The target was the purine-binding chemotaxis protein CheW from Bacillota.

Target sequence: MKQYVVFESNNQNFALNLSVVERIIELENPKKIPESSSYLLGVTQYRGMILPIIDLTKRLYDVYSNHNIDSKVIVVLWKDTQIGLLVDNVIGIKTFSEEQFENYNADIQILKEYVSGFIKAEEDITFILDTDKLFDLEQEKELLSTTEKSETPDTDPSKNIGSHEGEIEP

Starting minibinder: QDFFEEFYEEFQELFEENPGNRELFNEALTAFIELKKAEGGNPEERRRMTRRFRRLLRRLRRSQ

The structures and the effect of every mutation were computational predictions, not measurements.

## Step 1: L29Y/L57R

The binder mutations L29Y/L57R weakened the modelled interaction, so the starting design remained the baseline. L29, on helix 2, had rested against target I24 and V90, whereas L57, on helix 3, had no stable target contact. The variant could not be placed reliably. Tyrosine may have fitted the nonpolar patch poorly, but either mutation could have been responsible.

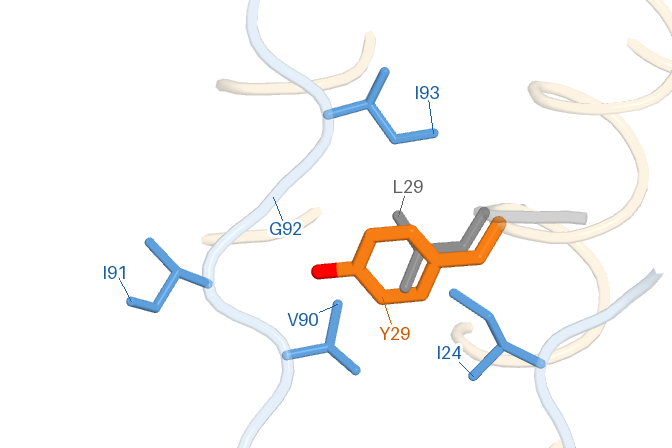
L29Y beside target I24 and V90 to I93, with the old side chain gray, the new one orange and target residues blue. Each close-up shows one of several predicted models, with close polar atoms joined by dashes; some don't hold up in repeat predictions, and the text doesn't count them.

## Step 2: N26I/T30N

With N26I/T30N, the modelled interaction became much stronger, and this pair of helix 2 mutations entered the baseline. Binder I26 gave up asparagine's hydrogen bond to target E26 but still lay against I24 and K72, whose hydrocarbon portions plausibly suited isoleucine. Binder N30 kept threonine's contact with target R23 and its hydrogen bond to the I24 backbone, while adding packing against I24. The binder also shifted, and neither mutation could be credited alone.

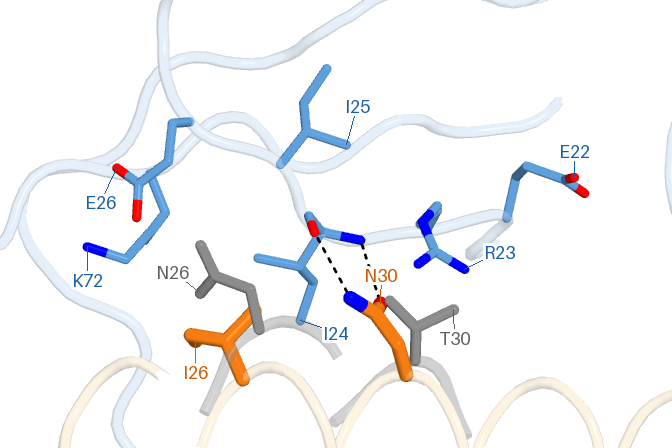
N26I/T30N beside target E22 to E26 and K72.

## Step 3: L29Y/E34D/L57R

L29Y/E34D/L57R was expected to reduce affinity and was discarded. Binder Y29 kept leucine's contacts with target I24 and I93, added V90 and G92, and hydrogen-bonded to the V90 backbone. Binder D34 preserved the salt bridge to target R23. Although binder I33 lost target L18, the contacts did not clearly explain the decline.

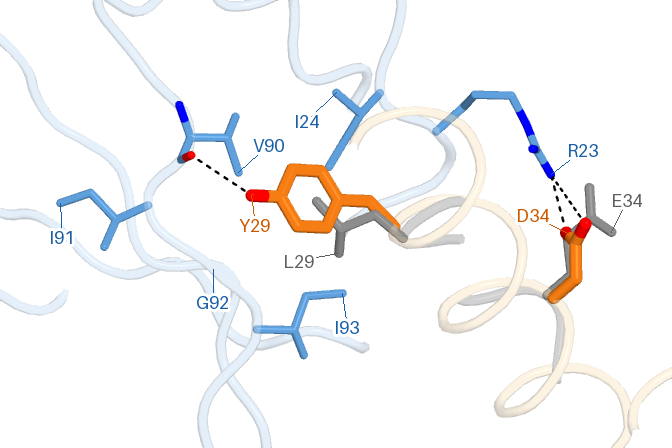
L29Y/E34D beside target R23, I24 and V90 to I93.

## Step 4: Q12A/F15L/N30V

Predicted binding fell sharply with Q12A/F15L/N30V, and the baseline stood. On helix 1, Q12 had made no lasting contact and F15 had only grazed target I91 and G92. Valine could not reproduce a side-chain hydrogen bond from binder N30 to the target I24 backbone. That was a plausible cause, though three changes and an uncertain binding mode left it unproven.

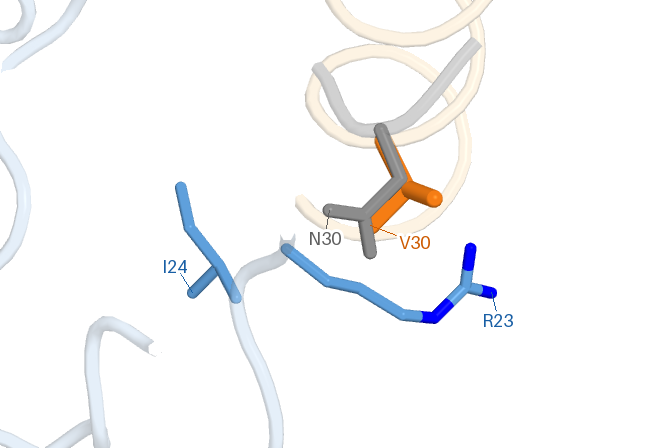
N30V, overlaid on the baseline pose, near target R23 and I24.

## Step 5: R46I/R47E

R46I/R47E made the modelled interaction much weaker and was dropped. Neither helix 3 arginine had consistently touched the target, and the variant had no dependable placement, so contacts offered no explanation. The loss of positive charge might have acted indirectly.

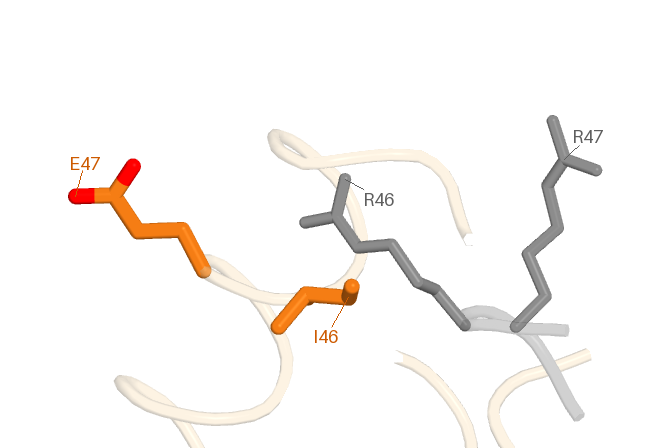
R46I/R47E, overlaid on the baseline pose, with no target residue nearby.

## Step 6: R22E/I33F

R22E/I33F left predicted affinity essentially unchanged and was not adopted. Binder R22 had only brushed the target, whereas E22 formed a salt bridge with target K72 but approached the like-charged D70. Binder F33 added target V5 and R23 to isoleucine's contacts with L18, V21 and I24. The pose shifted and binder L29 lost target I24, so gains and losses may have cancelled.

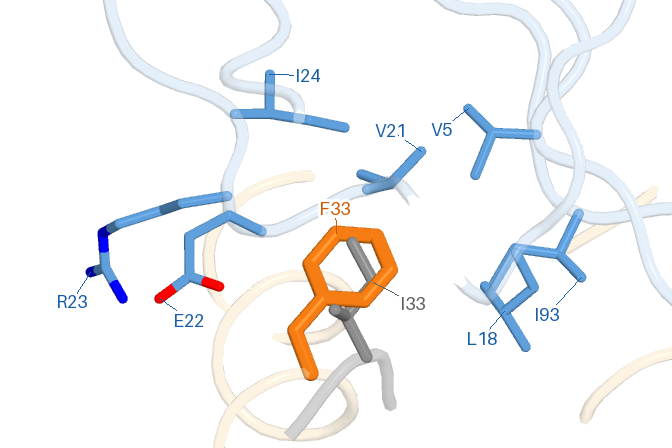
I33F among target V5, L18, V21 to I24 and I93.

## Step 7: F15E/F32I

The modelled interaction weakened with F15E/F32I, which was set aside. On helix 2, F32 had spanned target L18 and I93, but the smaller isoleucine reached only I93. Binder E15 lost phenylalanine's marginal contacts, and the pose moved. Reduced nonpolar coverage could have accounted for the result.

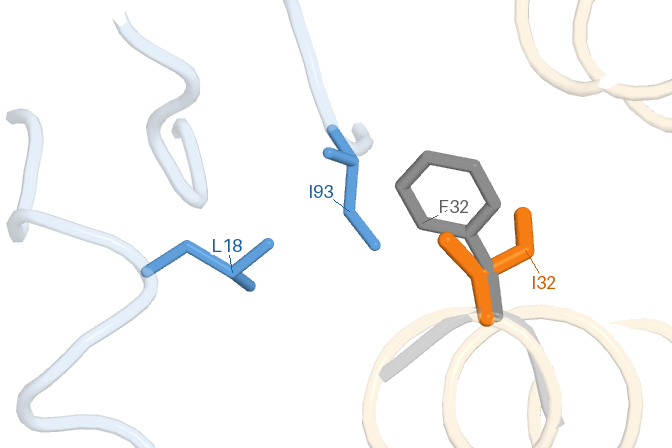
F32I beside target L18 and I93.

## Step 8: Y8L/F32Y/M49A

Y8L/F32Y/M49A was expected to enhance affinity and became the baseline. Binder Y32 retained the ring's contacts with target L18 and I93 and added packing and a hydrogen bond with Q3, suggesting that tyrosine suited this partly polar site. On helix 1, L8 kept only target I93, giving up tyrosine's hydrogen bonds and its contacts with K94 and T95, while binder E5 gained a hydrogen bond to target T95. Binder position 49 had no regular contact before or after. The three contributions were not separated.

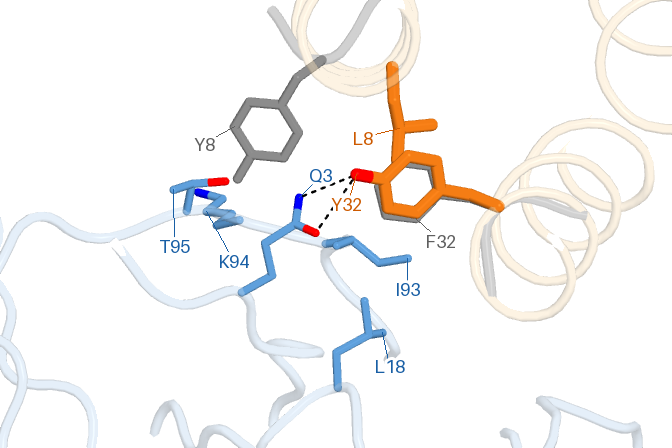
Y8L/F32Y beside target Q3, L18 and I93 to T95.

## Step 9: F11L/R47E

F11L/R47E strengthened the modelled interaction and was carried forward. Neither position engaged the target steadily, so the benefit was presumably indirect. Binder F25 gained contact with target G92 and binder I26 with target V90, while binder Q12 moved its hydrogen bond from the backbone of target I93 to that of I91. The tolerance of R47E here suggested that the loss in step 5 depended on R46I or on the surrounding sequence.

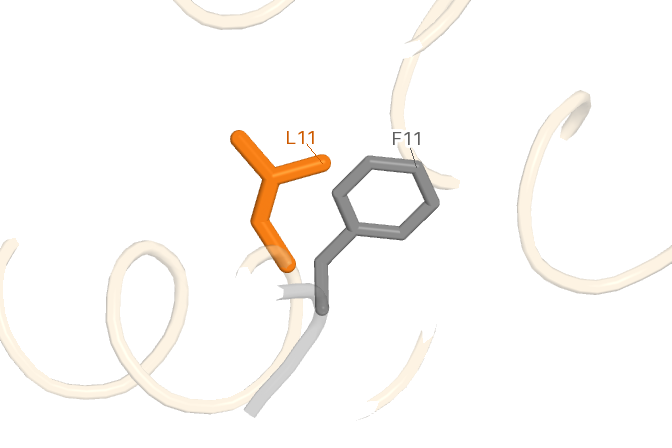
F11L, with no target residue close enough to show.

## Step 10: F25L/K37I

A large drop in predicted affinity followed F25L/K37I, leaving the baseline in place. On helix 2, F25 had covered target I91 and G92, contacts that leucine did not sustain. Binder K37 had formed a salt bridge with target E22 and a hydrogen bond to its backbone, neither of which an isoleucine side chain could supply. Both losses may have mattered.

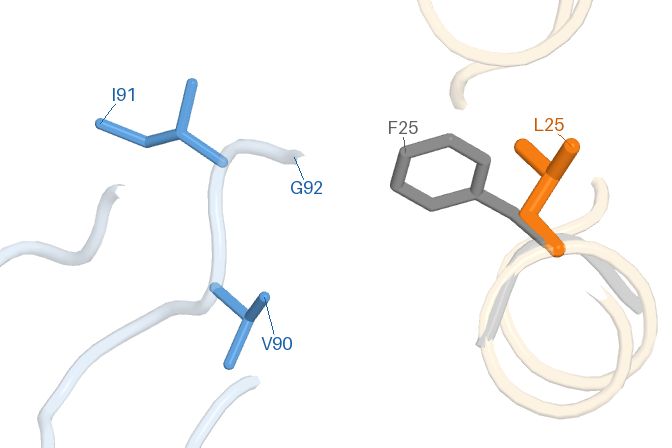
F25L beside target V90, I91 and G92.

## Step 11: R22A/K37H

R22A/K37H gave a weaker modelled interaction and was rejected. In this baseline, binder R22 formed a salt bridge with target D70 and hydrogen bonds to its backbone and to N89. Alanine lost them all. Binder H37 bonded to the target V21 backbone but gave up lysine's pairing with E22, so the decline plausibly reflected lost polar contacts at both sites.

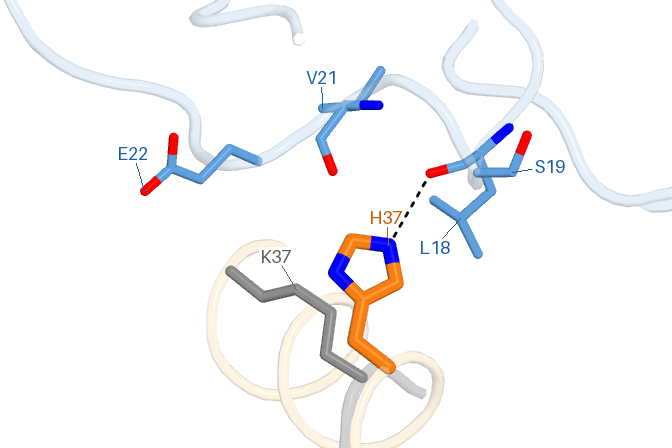
K37H near target L18, S19, V21 and E22.

## Step 12: R22P/K37H

R22P/K37H was also expected to reduce affinity, and the baseline held. Proline, like alanine, replaced none of arginine's contacts. Binder H37 touched target S19 and again exchanged target E22 for the V21 backbone, while binder F25 lost target I91 and G92. Because both steps included K37H, the cost of changing position 22 remained uncertain.

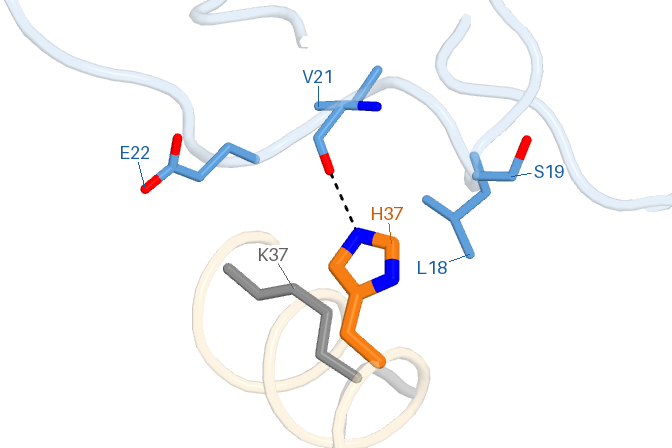
K37H alongside target L18, S19, V21 and E22.

## Step 13: L29V/Y32L

With L29V/Y32L, the modelled interaction got weaker, and neither mutation was kept. Both smaller side chains touched only target I93: valine lost target I24 and G92, and leucine lost target L18 and Q3, including the hydrogen bond. These positions appeared to need enough reach to bridge several target residues.

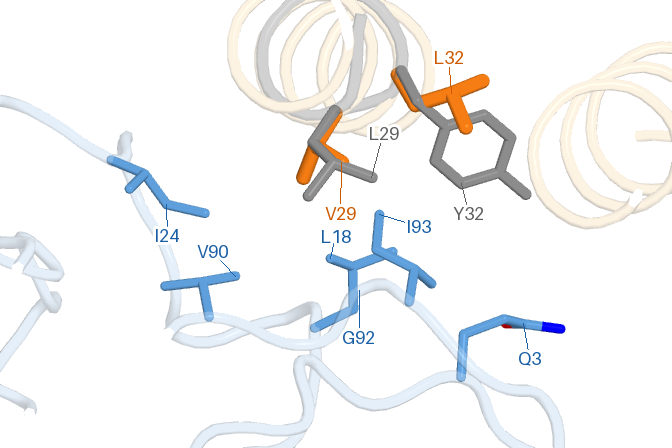
L29V/Y32L among target Q3, L18, I24, V90, G92 and I93.

## Step 14: N30V/Y32L

N30V/Y32L was expected to reduce affinity greatly and was discarded. It removed the side chains that had hydrogen-bonded to target Q3 and the I24 backbone, and no reliable complex emerged. Both variants containing N30V had thus fared very poorly, which suggested an important role for asparagine without isolating it.

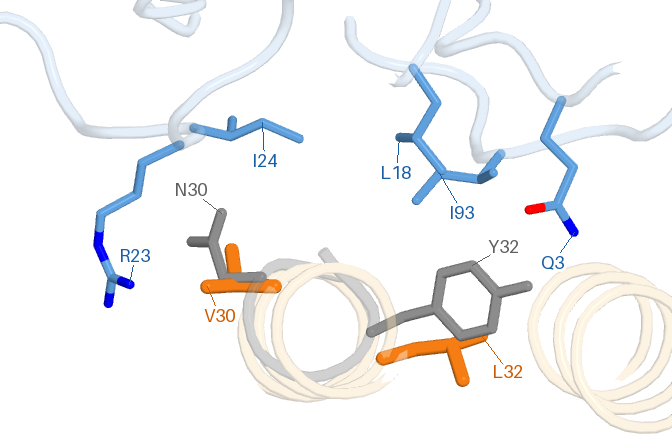
N30V/Y32L, overlaid on the baseline pose, near target Q3, L18, R23, I24 and I93.

## Step 15: L8M/R22Y

The modelled interaction grew stronger with L8M/R22Y, which became the baseline. Binder M8 touched target I93, as leucine had. Binder Y22 lost the salt bridge but kept hydrogen bonds to target N89 and the D70 backbone, and added one to the V90 backbone. Its neutral ring lay against target K72, possibly relieving the repulsion that arginine had faced. Binder E16 also gained a salt bridge with target K94, and either mutation could have contributed.

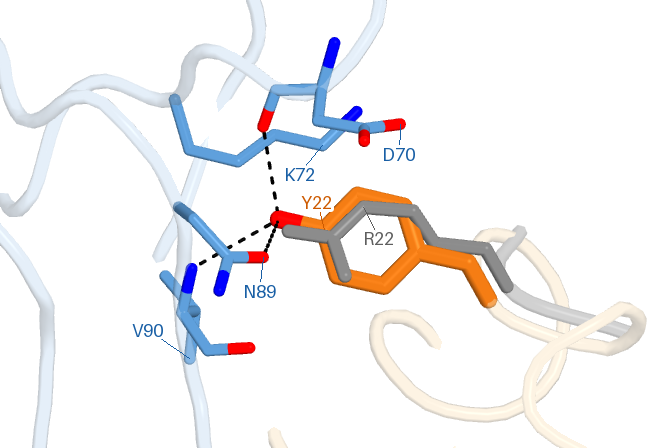
R22Y among target D70, K72, N89 and V90.

## Step 16: F15E/F25W

F15E/F25W lowered predicted affinity and was not retained. Binder E15 replaced a glancing contact with packing against target I91 and a salt bridge to K94. Binder W25 hydrogen-bonded to the target I91 backbone but lost phenylalanine's packing over I91 and G92, and binder Q12 lost its own bond to that backbone. The new polar contacts apparently did not compensate.

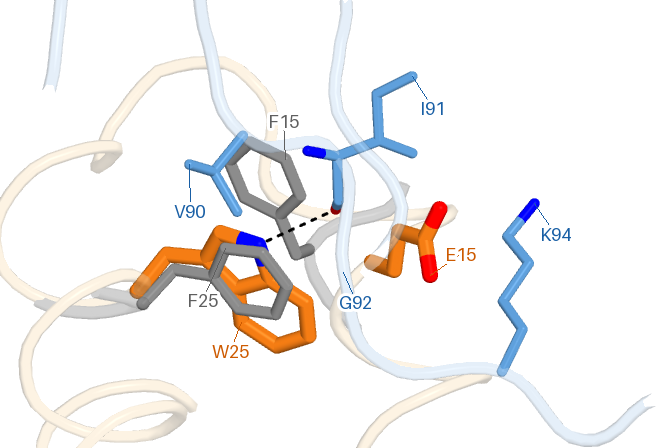
F15E/F25W beside target V90, I91, G92 and K94.

## The resulting design

The best design came from step 15. It carried Y8M/F11L/R22Y/N26I/T30N/F32Y/R47E/M49A and was predicted to bind much more strongly than the start.

Final sequence: QDFFEEFMEELQELFEENPGNYELFIEALNAYIELKKAEGGNPEERERATRRFRRLLRRLRRSQ

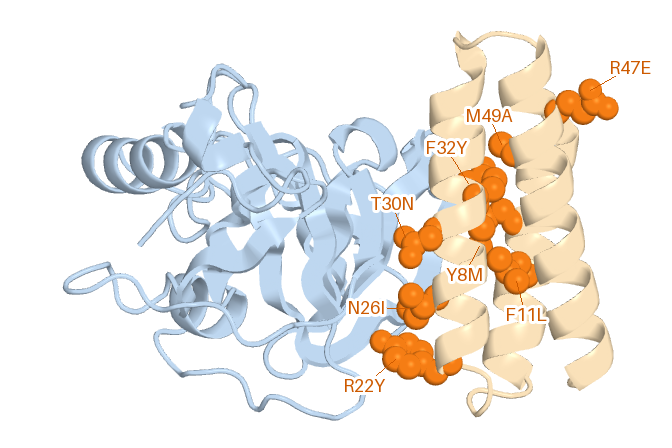
The final complex, with the target pale blue, the binder pale orange and side chains that differ from the start as orange spheres.

The predictions favored a binder whose helix 2 laid nonpolar side chains across the target's strands around I24 and V90 to I93: phenylalanine at 25, isoleucine at 26, leucine at 29 and a hydrophobic residue at 33. Around this patch, they favored hydrogen bonds from binder Y22 to target D70, N89 and V90, from binder N30 to the target I24 backbone, and from binder Y32 to target Q3. Binder E34 and K37 complemented the charges of target R23 and E22, while M8, Q12 and E16 on helix 1 engaged the target strand between I91 and K94.

Although mutations were always tested in groups, the predictions argued against smaller aliphatic residues at binder positions 25, 29 and 32, tryptophan at 25, tyrosine at 29 and glutamate at 15. They also disfavored giving up polar contacts through alanine or proline at 22, valine at 30, or replacement of the lysine at 37.